Q: The target is DNA-deoxyinosine glycosylase from an unclassified Hydrogenophaga: MSRLLGLAPVLDAHTRVLVLGSFPGAASLRARQYYGHPQNHFWKILGALWQLPLPAMAYAERVAVLHERGLGVWDVYGACEREGSLDANIRNAEVNDFAWVQRSCPRLEAIAHNGGESFRHAKHTEQLGVPVYKLPSTSPANASWSFDRKFAAWSEVLMRHTGV
The starting nanobody, numbered sequentially along its chain, is: QVQLQESGGGLVQPGGSLTLSCAASGYTIIFLYMGWFRQAPGKENEGVAAIEGGGSITTYADSVKGRFTISRDNAKDTVYLRMNSLKPEDTAIYYCASTNSLILESGSADYWGQGTQVTVSS

The predicted pose of the binder on its target:
Amino acid sequence: MSRLLGLAPVLDAHTRVLVLGSFPGAASLRARQYYGHPQNHFWKILGALWQLPLPAMAYAERVAVLHERGLGVWDVYGACEREGSLDANIRNAEVNDFAWVQRSCPRLEAIAHNGGESFRHAKHTEQLGVPVYKLPSTSPANASWSFDRKFAAWSEVLMRHTGV
Amino acid sequence: QVQLQESGGGLVQPGGSLTLSCAASGYTIIFLYMGWFRQAPGKENEGVAAIEGGGSITTYADSVKGRFTISRDNAKDTVYLRMNSLKPEDTAIYYCASTNSLILESGSADYWGQGTQVTVSS
């Protein structure tokens, strides 16, 4: 029906790890903020990893921390049609072009796909010449993983590459 | 930090064409989504077109779709708006902006240019 449009990446020339979701959820689109749903574990995981109160911080401050720590955030889909917020309802998706990231982010060390829908596109991101990881989804829809399991998986990858 | 400067506005007759340019300095625009917005006398600011960092995904307001084309040249840090088949209703101050999404809402814009006047009169 109507075309939904994603969010601009949080990236710069110093980015070491790029995290890719599938497409922003409804709460994130309304707020124009990555991982805006209060039950999404993304910011909680990073807060615990970096010992910062990220979930309580203003979004602009959280973005500044991402840049400082060399963590980028984007999604694999730049546009799609969707009813609700579930990945299963995504239709007619337009995949973002990732080739320019290699040229523009010379310190890039890894791509981390946040969840399975994002990871379906690993063939495109593997062409960037860095390790590509699949991480457990931070979405509240991922009920099969406890916070502790998600944190352990995310920490292992991020600590290896974010010597930030 | 990014500074945006529009150019290319002017007076044109209905049916005419103009191309607006937006030169960026102080930051490379490849990391930025970019858009054109306009404000006509007595009206609110409205989104016209937006383009993602690599240039492959664009969006347009319904009122300009098919007539206007947004493009970017990242090597020159420049964004363009080619406007064809101009109508009196297109008369406005046109602003270049960086945005946090391709949604054509002024609230999504972070940095704004000064604006350039486009006047379409019979």

A: All structures and binding outcomes here are computed, with no experiment behind them.

Q: Should I worry that G53P with G54P might hurt binding?

A: Yes, binding is predicted to worsen. In the nanobody's CDR2, Gly53 has no steady contact and Gly54 only grazes target Trp100. With both mutations, no reliable pose emerges. Consecutive prolines may restrict the loop too much.

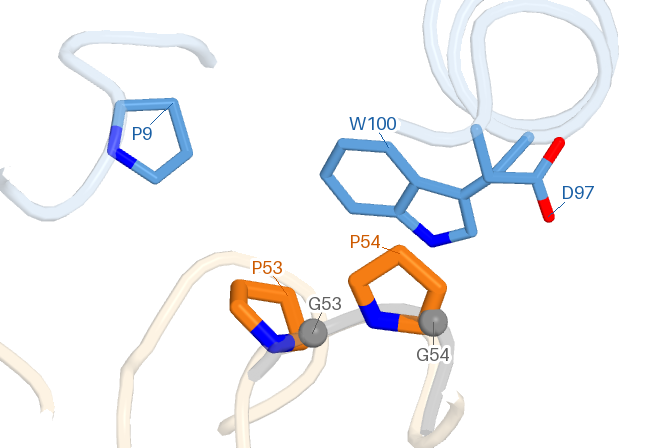
G53P and G54P near target Pro9, Asp97 and Trp100, with old side chains gray, new ones orange and target residues blue. In every panel, a dashed line is a polar contact in that particular model; a bond that most other predictions lack is treated as absent in the text.

Q: Is the candidate with I30A and T99L predicted to bind less well than the parent?

A: No, comparable binding is predicted, and the parent stays. In CDR1, Ile30 rests against target Trp100, which the smaller alanine hardly reaches. CDR3 position 99 skims target Ala8 either way. New contacts from the binder's Tyr33 and Ile57 may offset the lost packing.

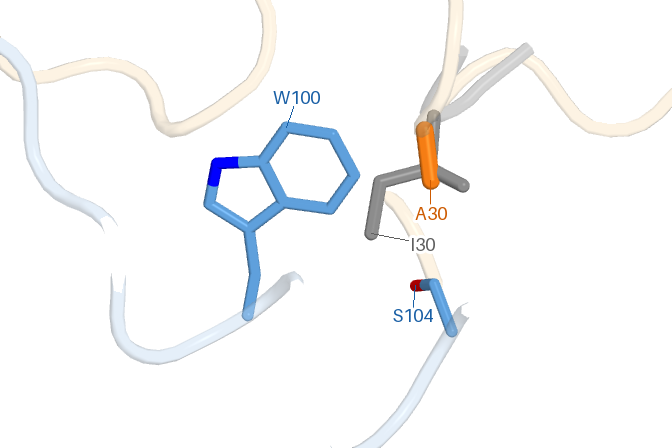
I30A beside target Trp100 and Ser104.

Q: Is the candidate with I30A and F31I worse than the parent?

A: Yes, it is predicted to be far worse, with no dependable pose. The binder's Phe31 ordinarily nestles among target Leu11, Asp12, Trp100, Ser104 and Cys105. Since I30A was tolerated alongside T99L, suspicion falls on replacing that broad ring with a smaller, branched side chain.

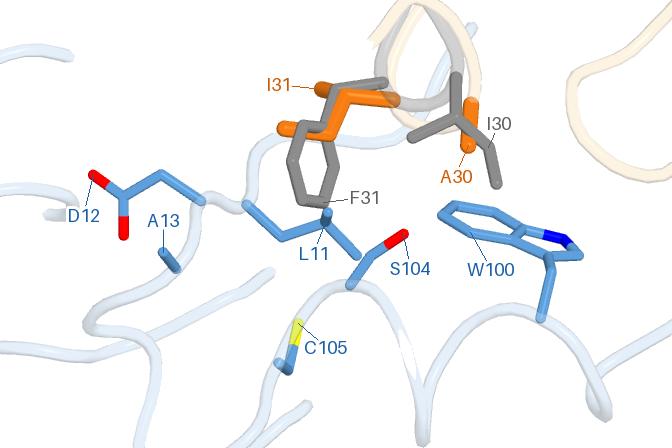
F31I and I30A near target Leu11, Trp100, Ser104 and Cys105.

Q: How do T59M, L102M and G107D affect recognition?

A: Predicted recognition suffers badly, and the binder finds no convincing placement. In the parent, Thr59 in CDR2 and Leu102 in CDR3 both press on target Leu5, while Gly107 brushes target Arg32. Long, flexible methionines may fit poorly around Leu5, but the three effects cannot be separated.

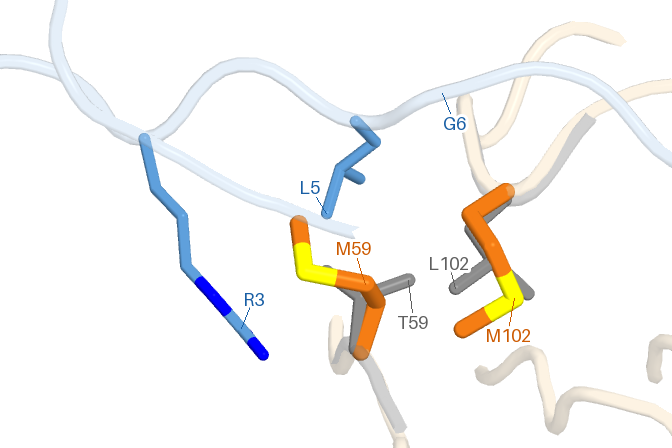
L102M and T59M near target Arg3, Leu5 and Gly6, overlaid on the parent's pose.

Q: Might I30L with S108K wreck binding?

A: Yes, a large loss is predicted, again without a trustworthy pose. The parent's Ile30 contacts target Trp100, and its Ser108, in CDR3, contacts target Arg32. Lysine could repel that arginine, and leucine's different branching could also matter.

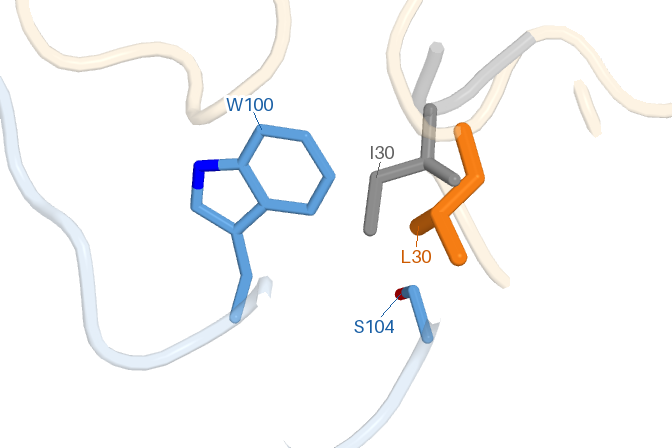
I30L near target Trp100 and Ser104, overlaid on the parent's pose.

Q: Are I30V, I103V and G107E expected to weaken binding?

A: No, better binding is expected, and this becomes the parent. The shorter valines preserve the packing, Val30 on target Trp100 and CDR3's Val103 on target Leu5, although binder Ser108 loses its hold on target Arg32. Glu107 scarcely meets that arginine, but its negative charge may help. The contacts do not clearly explain the gain.

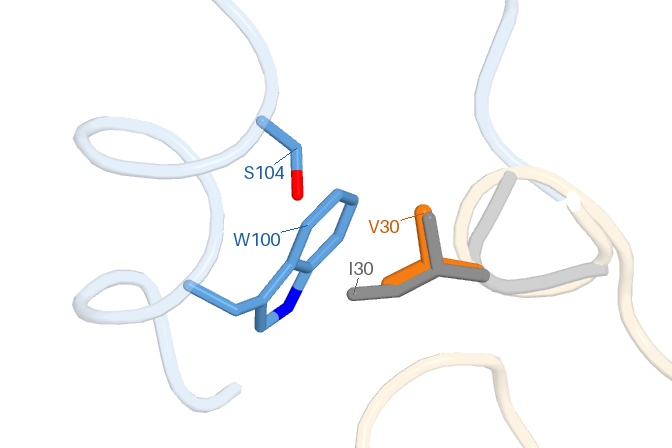
I30V beside target Trp100 and Ser104.

Q: Does G54P with T99L fare worse than this parent?

A: No, it is predicted to bind better, and both mutations carry forward. Pro54 lies against target Trp100, which glycine only grazed, and a proline ring suits an aromatic surface. Leu99 still only skims target Ala8. Binder Tyr27 gains a hydrogen bond to target Leu11's backbone and Phe31 reaches target Ala13, while Tyr33 and Ile57 lose contacts. Pro54 is the likelier contributor, though it is not tested alone.

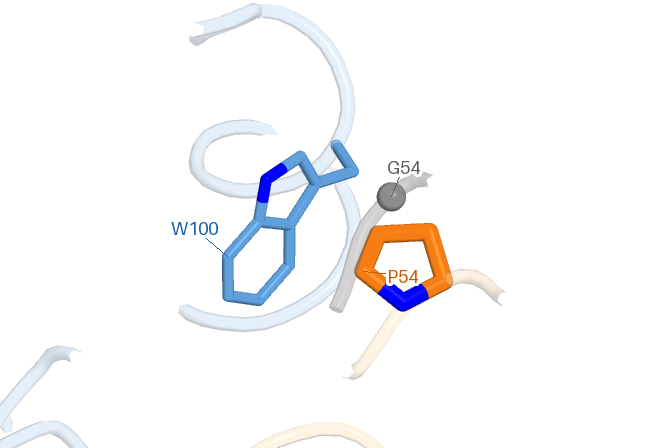
G54P beside target Trp100.

Q: What do T28P and I29L do to recognition?

A: Recognition suffers in the prediction, so the parent stays. Neither CDR1 position touches the target steadily, before or after, and the binder even gains contacts elsewhere. The contacts leave this unexplained, though proline might distort the loop.

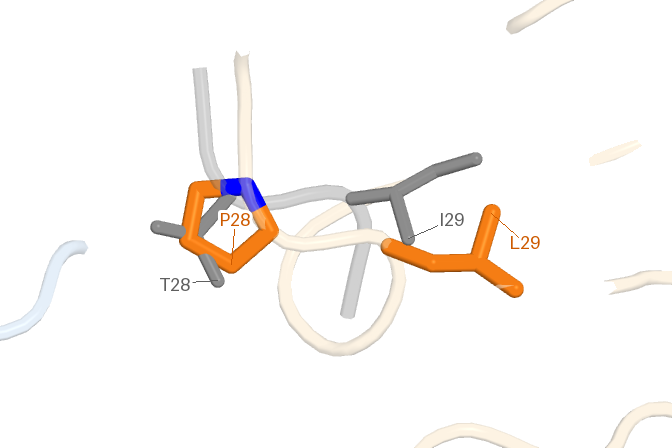
T28P and I29L, with no target residue close enough to draw.

Q: Should I be concerned about F31Y with N100Q?

A: Yes, binding is predicted to weaken. Tyr31's hydroxyl allows hydrogen bonds to the backbone of target Ala13 and Ser104, but the ring loses target Trp100 and Cys105. Binder Val30 also leaves Trp100, and Tyr27 loses its bond to target Leu11. In CDR3, Gln100 keeps asparagine's backbone bond to target Ala8 and adds a hydrogen bond to target Arg32. The new polar contacts apparently fail to repay what is lost.

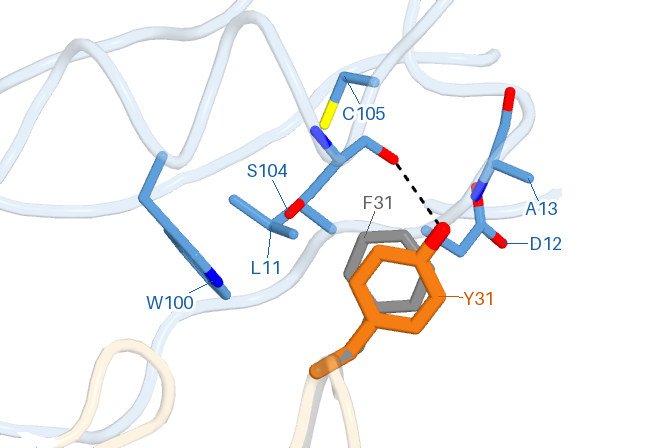
F31Y among target Leu11, Ala13, Trp100, Ser104 and Cys105.

Q: Is the candidate with G53P, S56T and A109V predicted to bind less well than the parent?

A: Yes, much weaker binding is predicted. None of these positions had a steady contact. Now Pro53 meets target Trp100, Thr56 brushes target Asp97, and Val109 remains clear. Binder Val30 loses Trp100, and Tyr27 loses its bond to target Leu11. Both candidates with consecutive prolines at 53 and 54 fare poorly, suggesting the loop needs Gly53's flexibility.

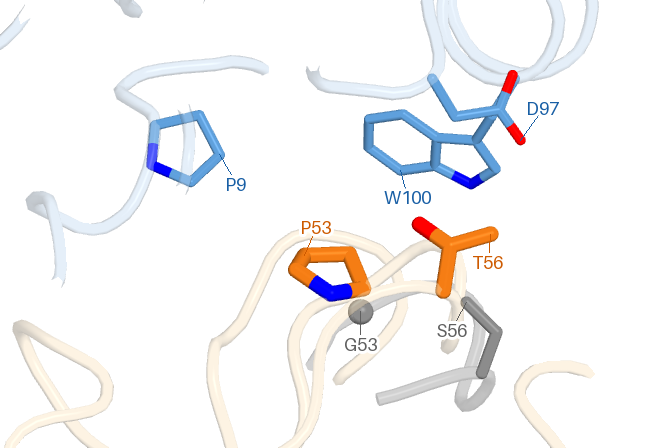
G53P and S56T near target Pro9, Asp97 and Trp100.

Q: Is Y27H with E107P worse than the parent?

A: Yes, it is predicted to be worse. CDR1's Tyr27 hydrogen-bonds to target His67 and the backbone of target Leu11, whereas the shorter histidine makes no lasting contact. Pro107, like glutamate, only brushes target Arg32, but lacks the complementary charge. Either loss could contribute.

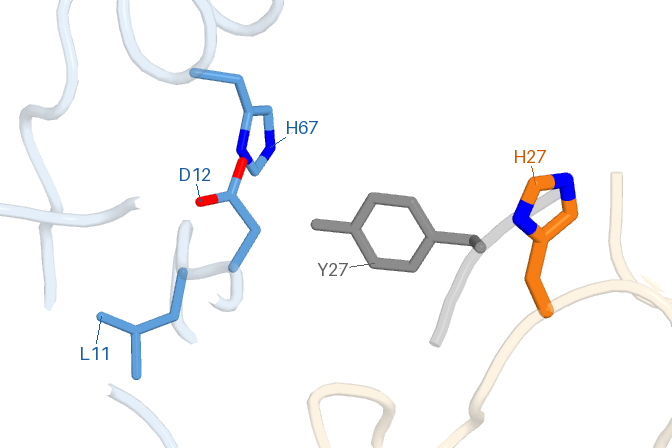
Y27H near target Leu11, Asp12 and His67.

Q: How does recognition respond to I29L with E52D?

A: Predicted recognition improves, making this the parent. Position 29 stays clear of the target, and CDR2's Asp52 just reaches target Asn96, where glutamate had no steady contact. Binder Tyr33 regains a hydrogen bond to target Trp74, Pro54 adds target Asp97, and Ile57 returns to target Gly78. Meanwhile, Tyr27's bond to target Leu11 and Phe31's contact with target Trp100 disappear. The shorter acid may let CDR2 settle better, but that is an inference.

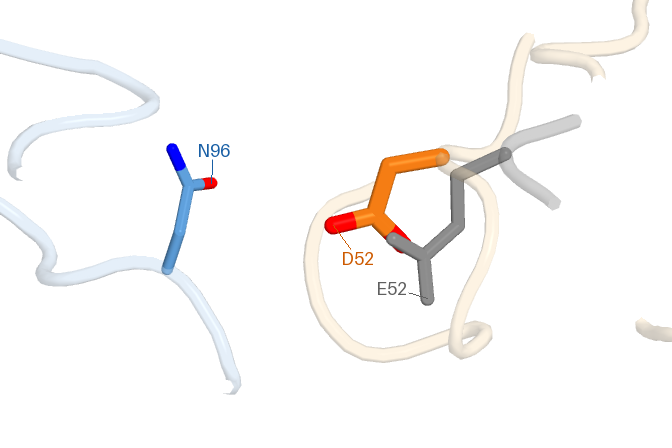
E52D beside target Asn96.

Q: Could N100Y with S101G damage binding?

A: Yes, a steep decline is predicted. Binder Tyr100 retains the backbone bond to target Ala8 and the packing on target Arg32. Ser101 sat against target Leu7, while glycine only skims that stretch. Lost packing, a looser CDR3 or tyrosine's bulk could be responsible.

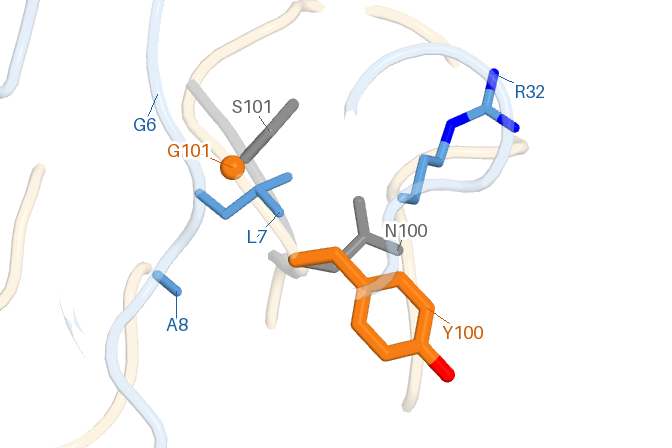
N100Y and S101G near target Gly6, Leu7, Ala8 and Arg32.

Q: Is F31G with S108G expected to bind less well?

A: Yes, far weaker binding is predicted. Glycine abandons Phe31's contacts with target Leu11, Asp12, Ala13, Ser104 and Cys105, and merely grazes target Pro9 and Trp100. Position 108 hardly touches target Arg32 either way, so the missing ring is the likelier cause.

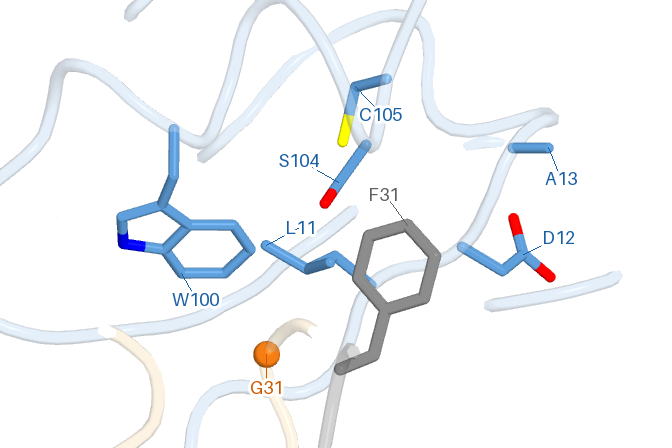
F31G near target Leu11, Asp12, Ala13, Ser104 and Cys105.

Q: Is P54L with I57V worse than the parent?

A: Yes, far worse in the prediction. Leu54 keeps target Trp100 but loses Asp97, and the shorter Val57 no longer reaches target Gly78. The pose shifts, breaking binder Tyr33's bond to target Trp74 and pulling Thr59 and Leu102 off target Leu5. CDR2's shape may position the wider interface.

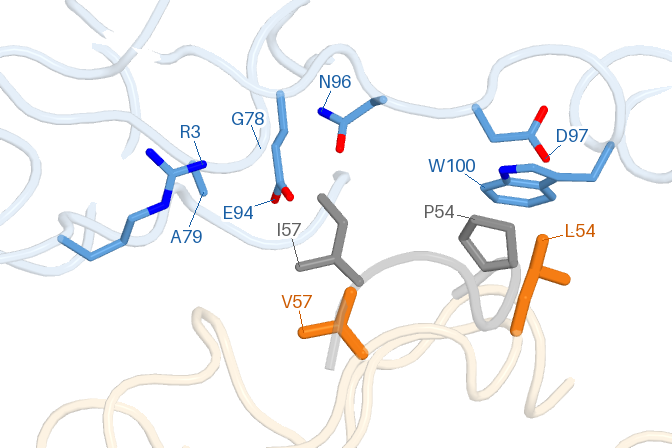
P54L and I57V near target Gly78, Asp97 and Trp100.

Q: Which design comes out best?

A: The one carrying I29L, I30V, E52D, G54P, T99L, I103V and G107E. It has a confidently modelled interface and is predicted to bind far better than the start: QVQLQESGGGLVQPGGSLTLSCAASGYTLVFLYMGWFRQAPGKENEGVAAIDGPGSITTYADSVKGRFTISRDNAKDTVYLRMNSLKPEDTAIYYCASLNSLVLESESADYWGQGTQVTVSS

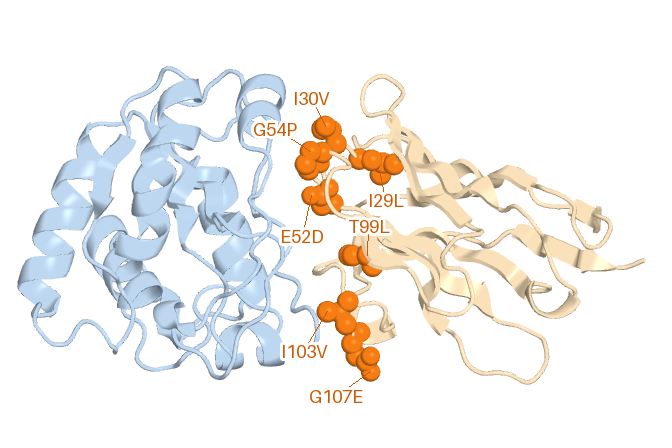
The final complex, with the target pale blue, the binder pale orange and side chains that differ from the start as orange spheres.

Q: What does this target want from a binder?

A: The predictions favor phenylalanine at binder position 31, against target Leu11 to Ala13, Ser104 and Cys105. They favor a rigid Pro54 on target Trp100 and Asp97, beside a flexible Gly53, with Ile57 reaching target Gly78 and Tyr33 hydrogen-bonding to target Trp74.

The binder's Thr59, Leu102 and Val103 supply compact packing around target Leu5. Its small, polar Asn100 and Ser101 follow target Leu7 and Ala8. Acidic side chains suit target Arg32, which forms a salt bridge with Glu105 and contacts Glu107.

The predictions disfavor candidates that replace Phe31, put prolines at both 53 and 54, place methionines around target Leu5 or bring lysine near target Arg32. Because these mutations all come in combinations, their individual roles remain inferences.